# Reshaping an antibody Fv against YgiN

Our target is the bacterial quinol monooxygenase YgiN: MVKLAILAKLEAKPGKENELAELLINALPLVQQELGTVSWYALKLGPTTFGIFDTFESEESRQTHLSGKLVAALMSAADDLFEPEPSIELAEIIAFK

Our starting Fv, with VH and VL each numbered sequentially, is: VH: DVKLVESGGGLVKLGGSLKLSCAASGFDFDQSFLSWVRQTPEKRLELVATILGALEYKYHPDTMKGRFTISRDNAKNTLYLQMSSLKSEDTALYYCARQLGIFSLALAYWGQGTTLTVSS VL: DVVMTQTPLSLPVSLGDPASISCRSSQSLYDILIKTFVHWYLQKPGQSPKLLIYKNSKRASGVPDKFSGSGSGTDFTLKISRVEAEDQGVYFCSQQYGYNLTFGGGTKLEIK

Predicted complex (target, then binder):
Amino acid sequence: MVKLAILAKLEAKPGKENELAELLINALPLVQQELGTVSWYALKLGPTTFGIFDTFESEESRQTHLSGKLVAALMSAADDLFEPEPSIELAEIIAFK
Amino acid sequence: DVKLVESGGGLVKLGGSLKLSCAASGFDFDQSFLSWVRQTPEKRLELVATILGALEYKYHPDTMKGRFTISRDNAKNTLYLQMSSLKSEDTALYYCARQLGIFSLALAYWGQGTTLTVSS
Amino acid sequence: DVVMTQTPLSLPVSLGDPASISCRSSQSLYDILIKTFVHWYLQKPGQSPKLLIYKNSKRASGVPDKFSGSGSGTDFTLKISRVEAEDQGVYFCSQQYGYNLTFGGGTKLEIK
């Protein structure tokens, strides 16, 4: 039963929109290694704006995700692909299907 | 003029508990990314805990899990470190520090530190 | 555990000479999407650490361009082009991987 989420928003640098999309697609195997990340979605929210939404059953699982390879890959690409730094919102899930 | 002032250090017996405080001013505390770092008597630096800005994400390295808890009070612009089950190796100078950003953990601003001594 | 090894531990330098400090991670991180970032600090006697270099090579605000950082993988270097008396102190590196930070043991730089 999912209880917790992260909502992140990423703004691509001009001309880096496709490269940021490719990073998110290529990062999927990194997050698939995370047993505690129940669902993970990479989203295109507009021409230059991307999102990540993911869900967890526990705070421990959410913290494992934040210290994991997906987040490290985003940190590694930040200077090249997006600015400003992402917005990250930790959330409680109040309803789901 | 960023200012970070640690307090609450002192002498504590083995197995005891202590809560450190860091009073912050000169920046948007609610949106800031803050850490506790300690310097041992051997002068080694160790990350103790990190808290992300207005988010209640709390990161503790594996070596500190279970004994130390970082927290914040936005109304008081104060960062806290709750320590329990204290050991002699916890004797150190404890710094409050501000990170450059959510993805850059470089510690751009440091307080003066508060000393914890754990006695047998 | 990841260990950051700094060399040398003590670095006596003649005034005006260059200096070089090395930092090596014990952990090999092989993923094509992930970079290791290293930050460098100077702690002068009786003071708190001060950030010099972040993300391997970026100078912090107000840091003179005589300080430069380089490296990748597990090996990182801080260079000082001309050492002055105010550069004395203990230099620390730290490795960032995700939200983990690990510090090196320090290098004491002194004018001989």

Every structure and every change in binding here is a computed prediction, unconfirmed by measurement.

## 1. VH 58 and VL 31

We begin with aspartate in place of VH Lys58 and histidine in place of VL Asp31. In predicted binding, this variant outperforms the starting design. In CDR-L1, histidine rests against target Leu30, which aspartate only grazed; a ring plausibly suits leucine better than a charge does. In CDR-H2, VH 58 keeps its backbone hydrogen bond to target Gln63. We cannot divide the credit, and both swaps carry forward into our incumbent, the best design so far.

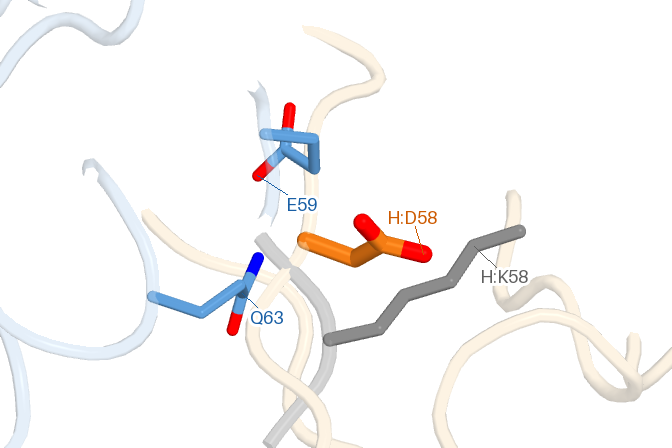
Aspartate (orange, new) replaces VH Lys58 (gray, old) near target Glu59 and Gln63 (blue). Only one of the repeated predictions is pictured each time, with dashes for its possible hydrogen bonds; the text follows the consensus of the predictions, so the two can differ.

## 2. VH 55 and VL 30

Next come isoleucine in place of VH Leu55 and valine in place of VL Tyr30. The predicted consequence for binding: essentially no difference. Isoleucine settles against target Glu89 and Leu90, where leucine only brushed Leu90, and neither residue at VL 30 holds a steady contact. Added contact need not mean improvement, and the incumbent stays.

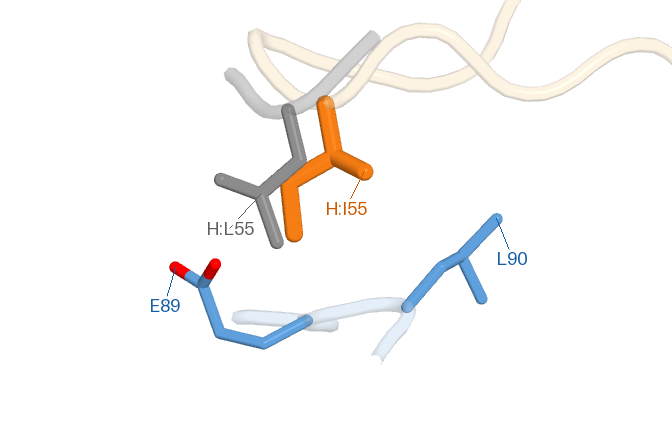
Isoleucine replaces VH Leu55 near target Glu89 and Leu90.

## 3. VH 57, 104 and 105

For phenylalanine in place of VH Tyr57, asparagine in place of VH Ser104 and proline in place of VH Leu105, the computed verdict is neutral. Without its hydroxyl, the ring loses a hydrogen bond to target Glu92 and moves to Gln63 and Leu66. In CDR-H3, proline meets target Met75 more fully, while asparagine, like serine, skims Glu85. Other CDR-H2 contacts disappear, so gains and losses may cancel.

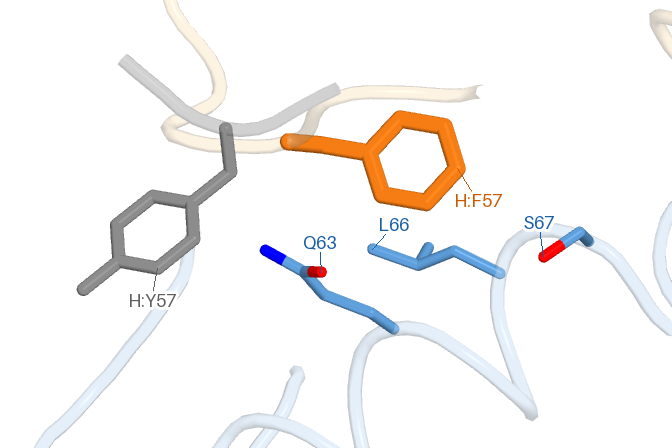
Phenylalanine replaces VH Tyr57 near target Gln63, Leu66 and Ser67, with the old binder overlaid on the new pose.

## 4. VL 29 and 34

With phenylalanine in place of both VL Leu29 and VL Ile34, the modelled variant binds far less favorably than the incumbent. The isoleucine lay against target Lys69, Ala72 and Ala73, while the leucine hardly reached Lys69. A large ring may not fit against that helix, but we have no reliable structure to check.

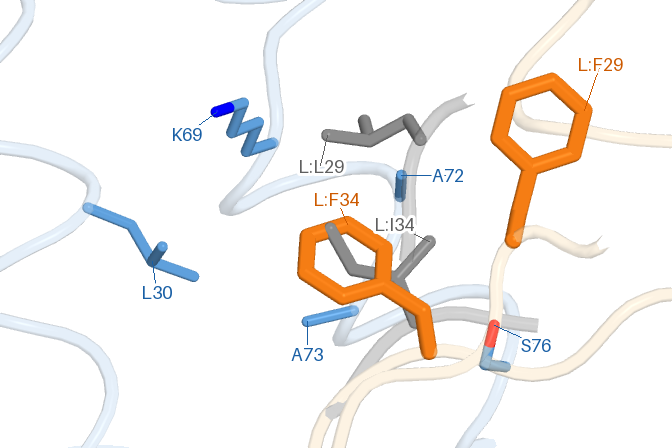
Phenylalanines replace VL Leu29 and Ile34, shown with target Lys69, Ala72 and Ala73.

## 5. VH 52 and 55, VL 99

Now take isoleucine in place of VH Leu52, tyrosine in place of VH Leu55 and threonine in place of VL Tyr99. This variant is predicted to underperform the incumbent. VL Tyr99, in CDR-L3, spans target Leu66, Val71, Met75 and Ile88, and shares a backbone hydrogen bond with Leu66. Threonine makes only glancing contact, probably because it is too short. VH 52 also loses target Leu90, and the new VH tyrosine adds little contact.

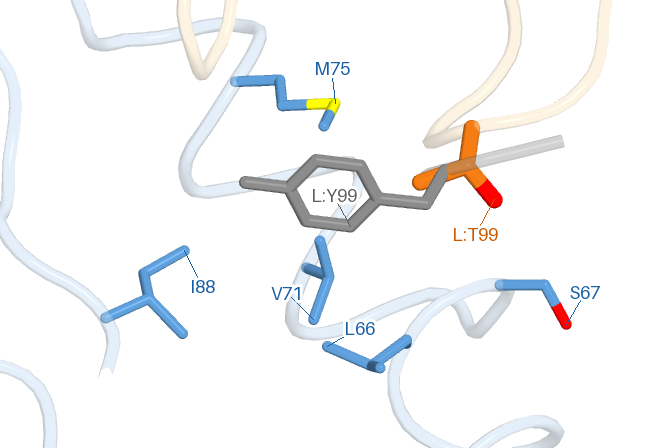
Threonine replaces VL Tyr99 near target Leu66, Val71, Met75 and Ile88.

## 6. VH 57, VL 34 and 35

Here we have lysine in place of both VH Tyr57 and VL Ile34, and threonine in place of VL Lys35. The expected consequence for binding: a large loss. The old residues touched target Leu90 and Glu92, the helix around Ala72, and Ser76, respectively. No trustworthy pose emerges, so repulsion between VL Lys34 and target Lys69 is only a guess.

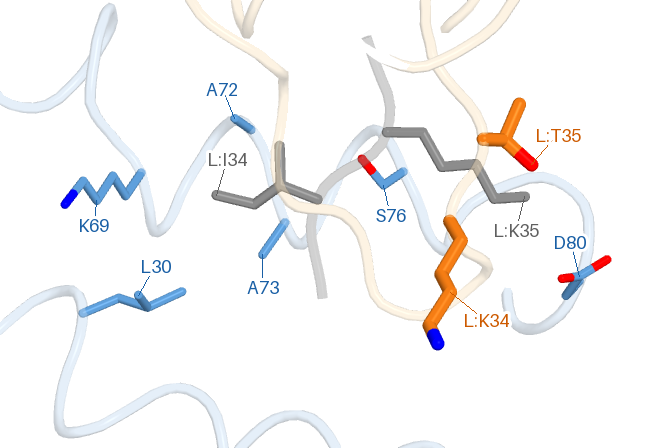
Lysine and threonine replace VL Ile34 and Lys35 near target Lys69, Ala72 and Ser76, overlaid on the earlier pose.

## 7. VH 55 and 101, VL 33

Looking at phenylalanine in place of both VH Leu55 and VL Leu33, with proline in place of VH Gly101, the predicted verdict is strongly unfavorable. VL Leu33 nestled against target Leu23, Asn26 and Ala27, where a ring might be crowded. Proline could also distort CDR-H3 near target Glu85. The new complex is too uncertain to tell us which, if either.

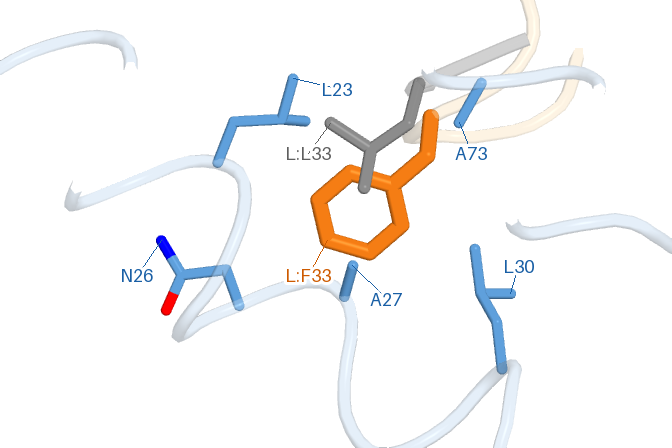
Phenylalanine replaces VL Leu33 near target Leu23, Asn26 and Ala27.

## 8. VL 55 and 99

With arginine in place of VL Lys55 and asparagine in place of VL Tyr99, the modelled variant binds far less favorably than the incumbent. Arginine preserves the CDR-L2 salt bridge to target Asp79. Asparagine, however, leaves tyrosine's hydrophobic patch to hydrogen-bond with target Ser67, and the binder shifts. The missing ring is the likelier cause.

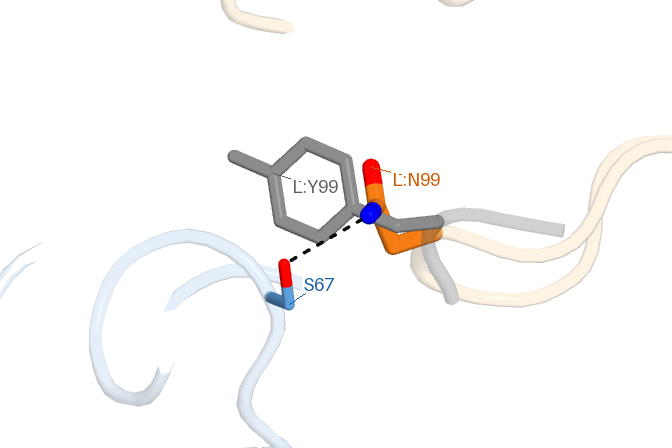
Asparagine replaces VL Tyr99 near target Ser67, with the old binder overlaid on the new pose.

## 9. VH 59 and VL 99

The variant with arginine in place of VH Tyr59 and lysine in place of VL Tyr99 is predicted to underperform the incumbent by a wide margin. VH Tyr59 leaned on target Gln63, Leu66 and Ser67; arginine finds no lasting partner. Lysine touches just target Ser67, and the pose moves. Flexible, charged chains seem poor substitutes for these rings.

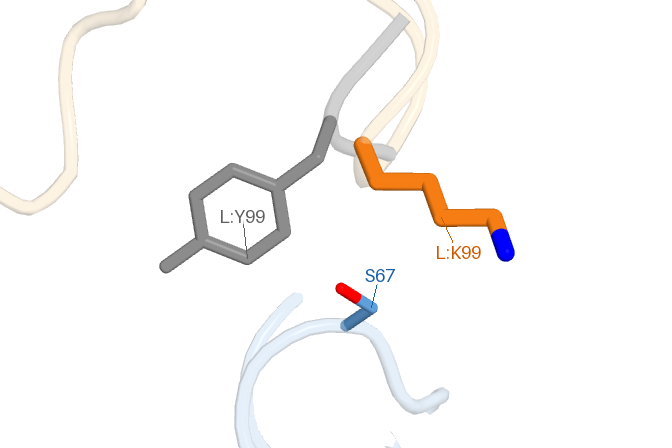
Lysine replaces VL Tyr99 near target Ser67, with the old binder overlaid on the new pose.

## 10. VH 58 and VL 35

Consider tyrosine in place of VH Asp58 and isoleucine in place of VL Lys35. The computed consequence: no real difference. Isoleucine retains the hydrogen bond to target Ser76, understandably, since it comes from the backbone. VH 58 loses its bond to target Gln63 without an evident net cost.

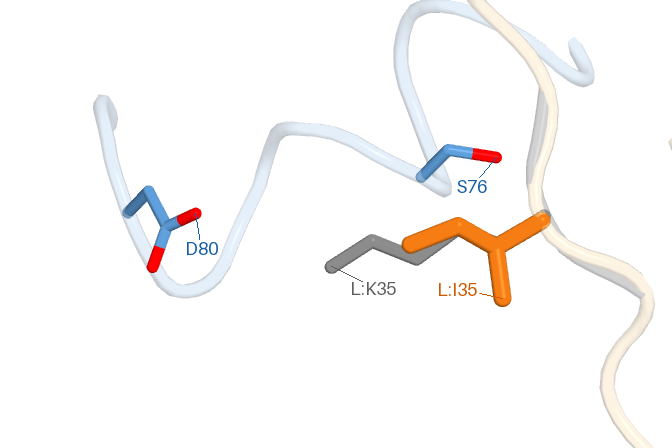
Isoleucine replaces VL Lys35 near target Ser76 and Asp80.

## 11. VH 55 and 103, VL 34

For serine in place of VH Leu55, leucine in place of VH Phe103 and valine in place of VL Ile34, the predicted verdict is neutral. Leucine keeps phenylalanine's contacts with target Met75, Phe82 and Pro86, though it loses Leu74, Ala78, Ile88 and the backbone bond to Glu85. Valine still covers target Ala72 and Ala73, and serine stays peripheral. Smaller hydrophobic residues apparently preserve enough of the fit.

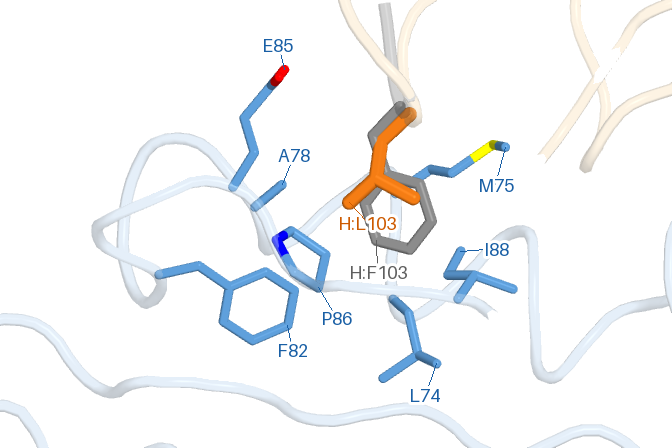
Leucine replaces VH Phe103 near target Leu74, Met75, Phe82 and Pro86.

## 12. VH 58 and 105

With asparagine in place of VH Asp58 and tyrosine in place of VH Leu105, the modelled variant binds less favorably than the incumbent. The backbone bond to target Gln63 goes, as does leucine's light touch on Met75. Variant 10 tolerated losing that bond, so suspicion falls on the bulky tyrosine.

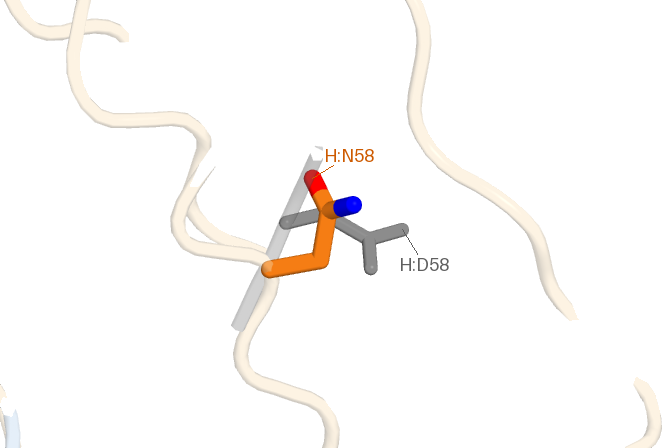
Asparagine replaces VH Asp58, with the old binder overlaid on the new pose and no target residue close enough to draw.

## 13. VH 59 and 103

Now we put phenylalanine in place of VH Tyr59 and aspartate in place of VH Phe103. Predicted binding falls far short of the incumbent's. The first swap removes just a hydroxyl; the second sends a charge toward target Leu74, Met75 and Phe82, beside acidic Glu85. That mismatch is the probable cause, though no dependable pose confirms it.

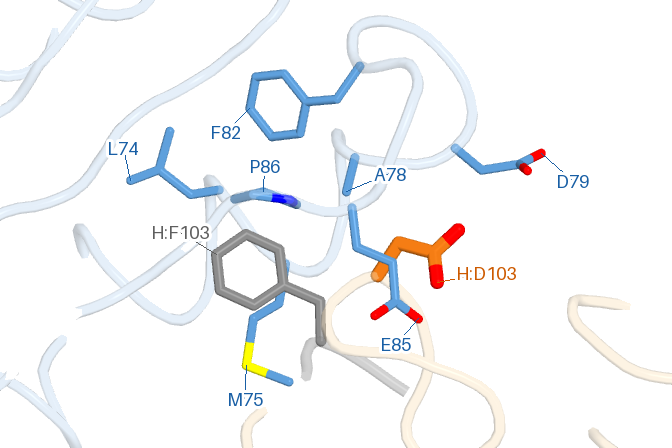
Aspartate replaces VH Phe103 near target Met75, Phe82 and Glu85.

## 14. VH 57 and VL 99

Next are phenylalanine in place of VH Tyr57 and isoleucine in place of VL Tyr99. The predicted consequence for binding: a loss. Phenylalanine, tolerated in variant 3, again moves to target Gln63. Isoleucine reaches only target Ser67, suggesting that hydrophobicity without tyrosine's length and shape is insufficient.

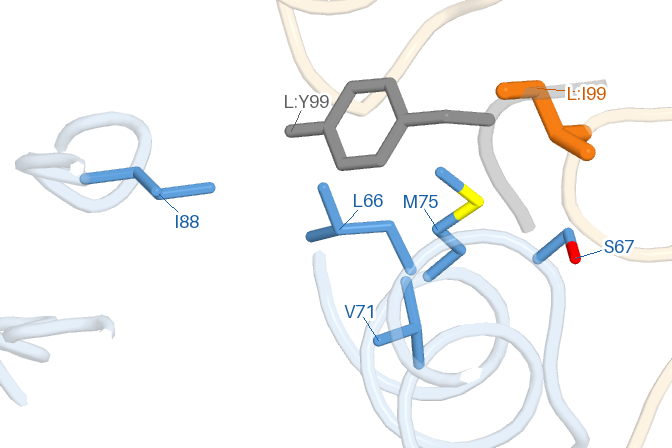
Isoleucine replaces VL Tyr99 near target Leu66, Ser67 and Met75.

## 15. VH 59 and 105, VL 99

Looking at arginine in place of VH Tyr59, valine in place of VH Leu105 and glutamate in place of VL Tyr99, the computed verdict is unfavorable. Valine sits against target Met75, but arginine again lacks a steady contact, and glutamate retreats to target Ser67. Neither charge appears to suit VL 99.

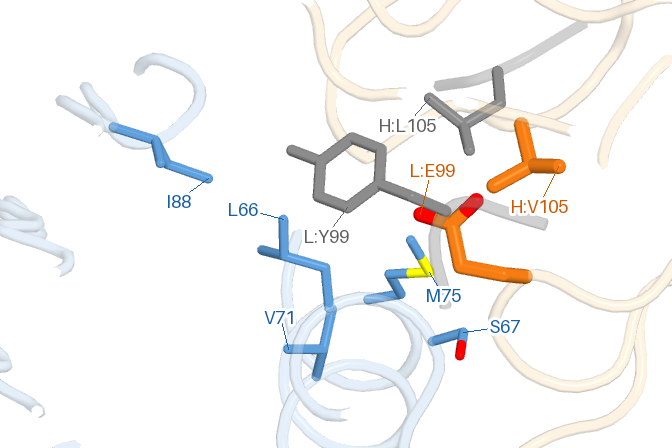
Glutamate replaces VL Tyr99 and valine replaces VH Leu105, near target Leu66, Ser67 and Met75.

## 16. VH 105 and VL 100

With phenylalanine in place of VH Leu105 and serine in place of VL Asn100, the modelled variant binds less favorably than the incumbent. Serine, like asparagine, just grazes target Ser67, and phenylalanine loses touch with Met75. These small contact changes explain little, although an aromatic ring at VH 105 again accompanies a setback.

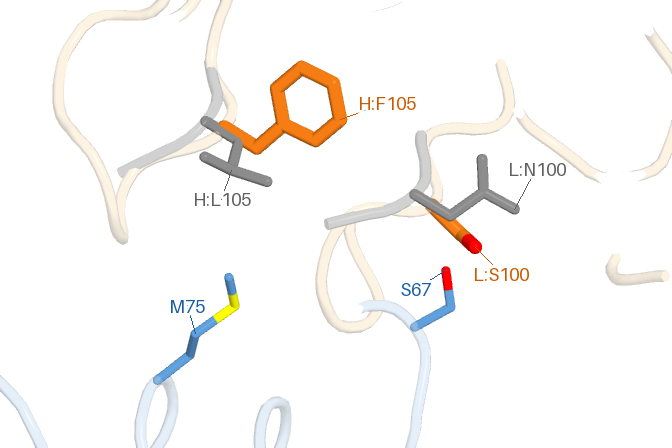
Serine replaces VL Asn100 and phenylalanine replaces VH Leu105, shown with target Ser67 and Met75.

## 17. VH 57, 102 and 104

Take phenylalanine in place of VH Tyr57, methionine in place of VH Ile102 and asparagine in place of VH Ser104. This variant outperforms the incumbent in predicted binding, and its swaps all carry forward. Methionine keeps isoleucine's contacts with target Glu85, Pro86 and Ile88, including the backbone bond to Glu85. Phenylalanine moves to target Gln63 and Leu66, and asparagine stays marginal. Variant 3 shared those two swaps, hinting that flexible methionine fits better, but its proline clouds the comparison.

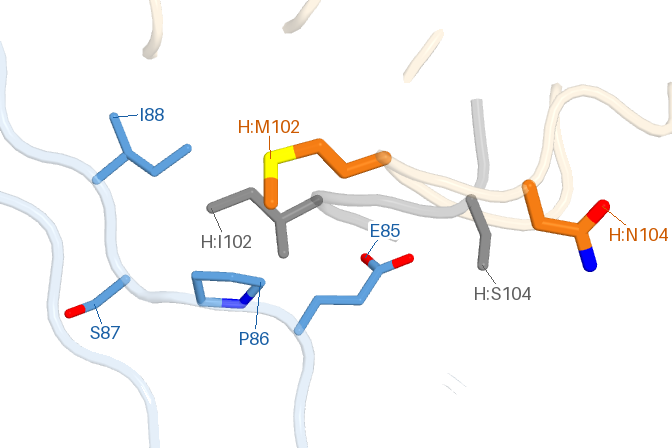
Methionine and asparagine replace VH Ile102 and Ser104 near target Glu85, Pro86 and Ile88.

## What YgiN wants from a binder

Our best design is variant 17, predicted to bind far better than the start, with a moderately confident interface. It carries VH Phe57, Asp58, Met102 and Asn104, plus VL His31: VH: DVKLVESGGGLVKLGGSLKLSCAASGFDFDQSFLSWVRQTPEKRLELVATILGALEFDYHPDTMKGRFTISRDNAKNTLYLQMSSLKSEDTALYYCARQLGMFNLALAYWGQGTTLTVSS VL: DVVMTQTPLSLPVSLGDPASISCRSSQSLYHILIKTFVHWYLQKPGQSPKLLIYKNSKRASGVPDKFSGSGSGTDFTLKISRVEAEDQGVYFCSQQYGYNLTFGGGTKLEIK

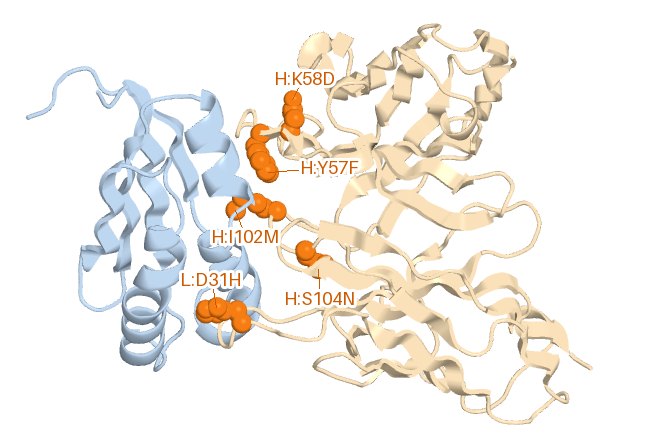
The final complex shows the target in pale blue, the binder in pale orange and the changed side chains as orange spheres.

The predictions favor a hydrophobic center: phenylalanine or leucine at VH 103 against target Met75, Phe82 and Pro86, with methionine at VH 102 alongside. They favor tyrosine at VL 99, since every variant lacking it fares worse, although in the final model it retains only target Met75.

Around that center, they favor aliphatic residues at VL 33 and 34 against the target's helices, histidine at VL 31, and rings at VH 57 and 59. VL Lys55 and Lys58 supply positive partners for target Asp79.

They disfavor charge at VH 103, VL 34 or VL 99, and aromatic bulk at VH 105, VL 33 or VL 34. Because the swaps always come in combination, each of these preferences remains an inference.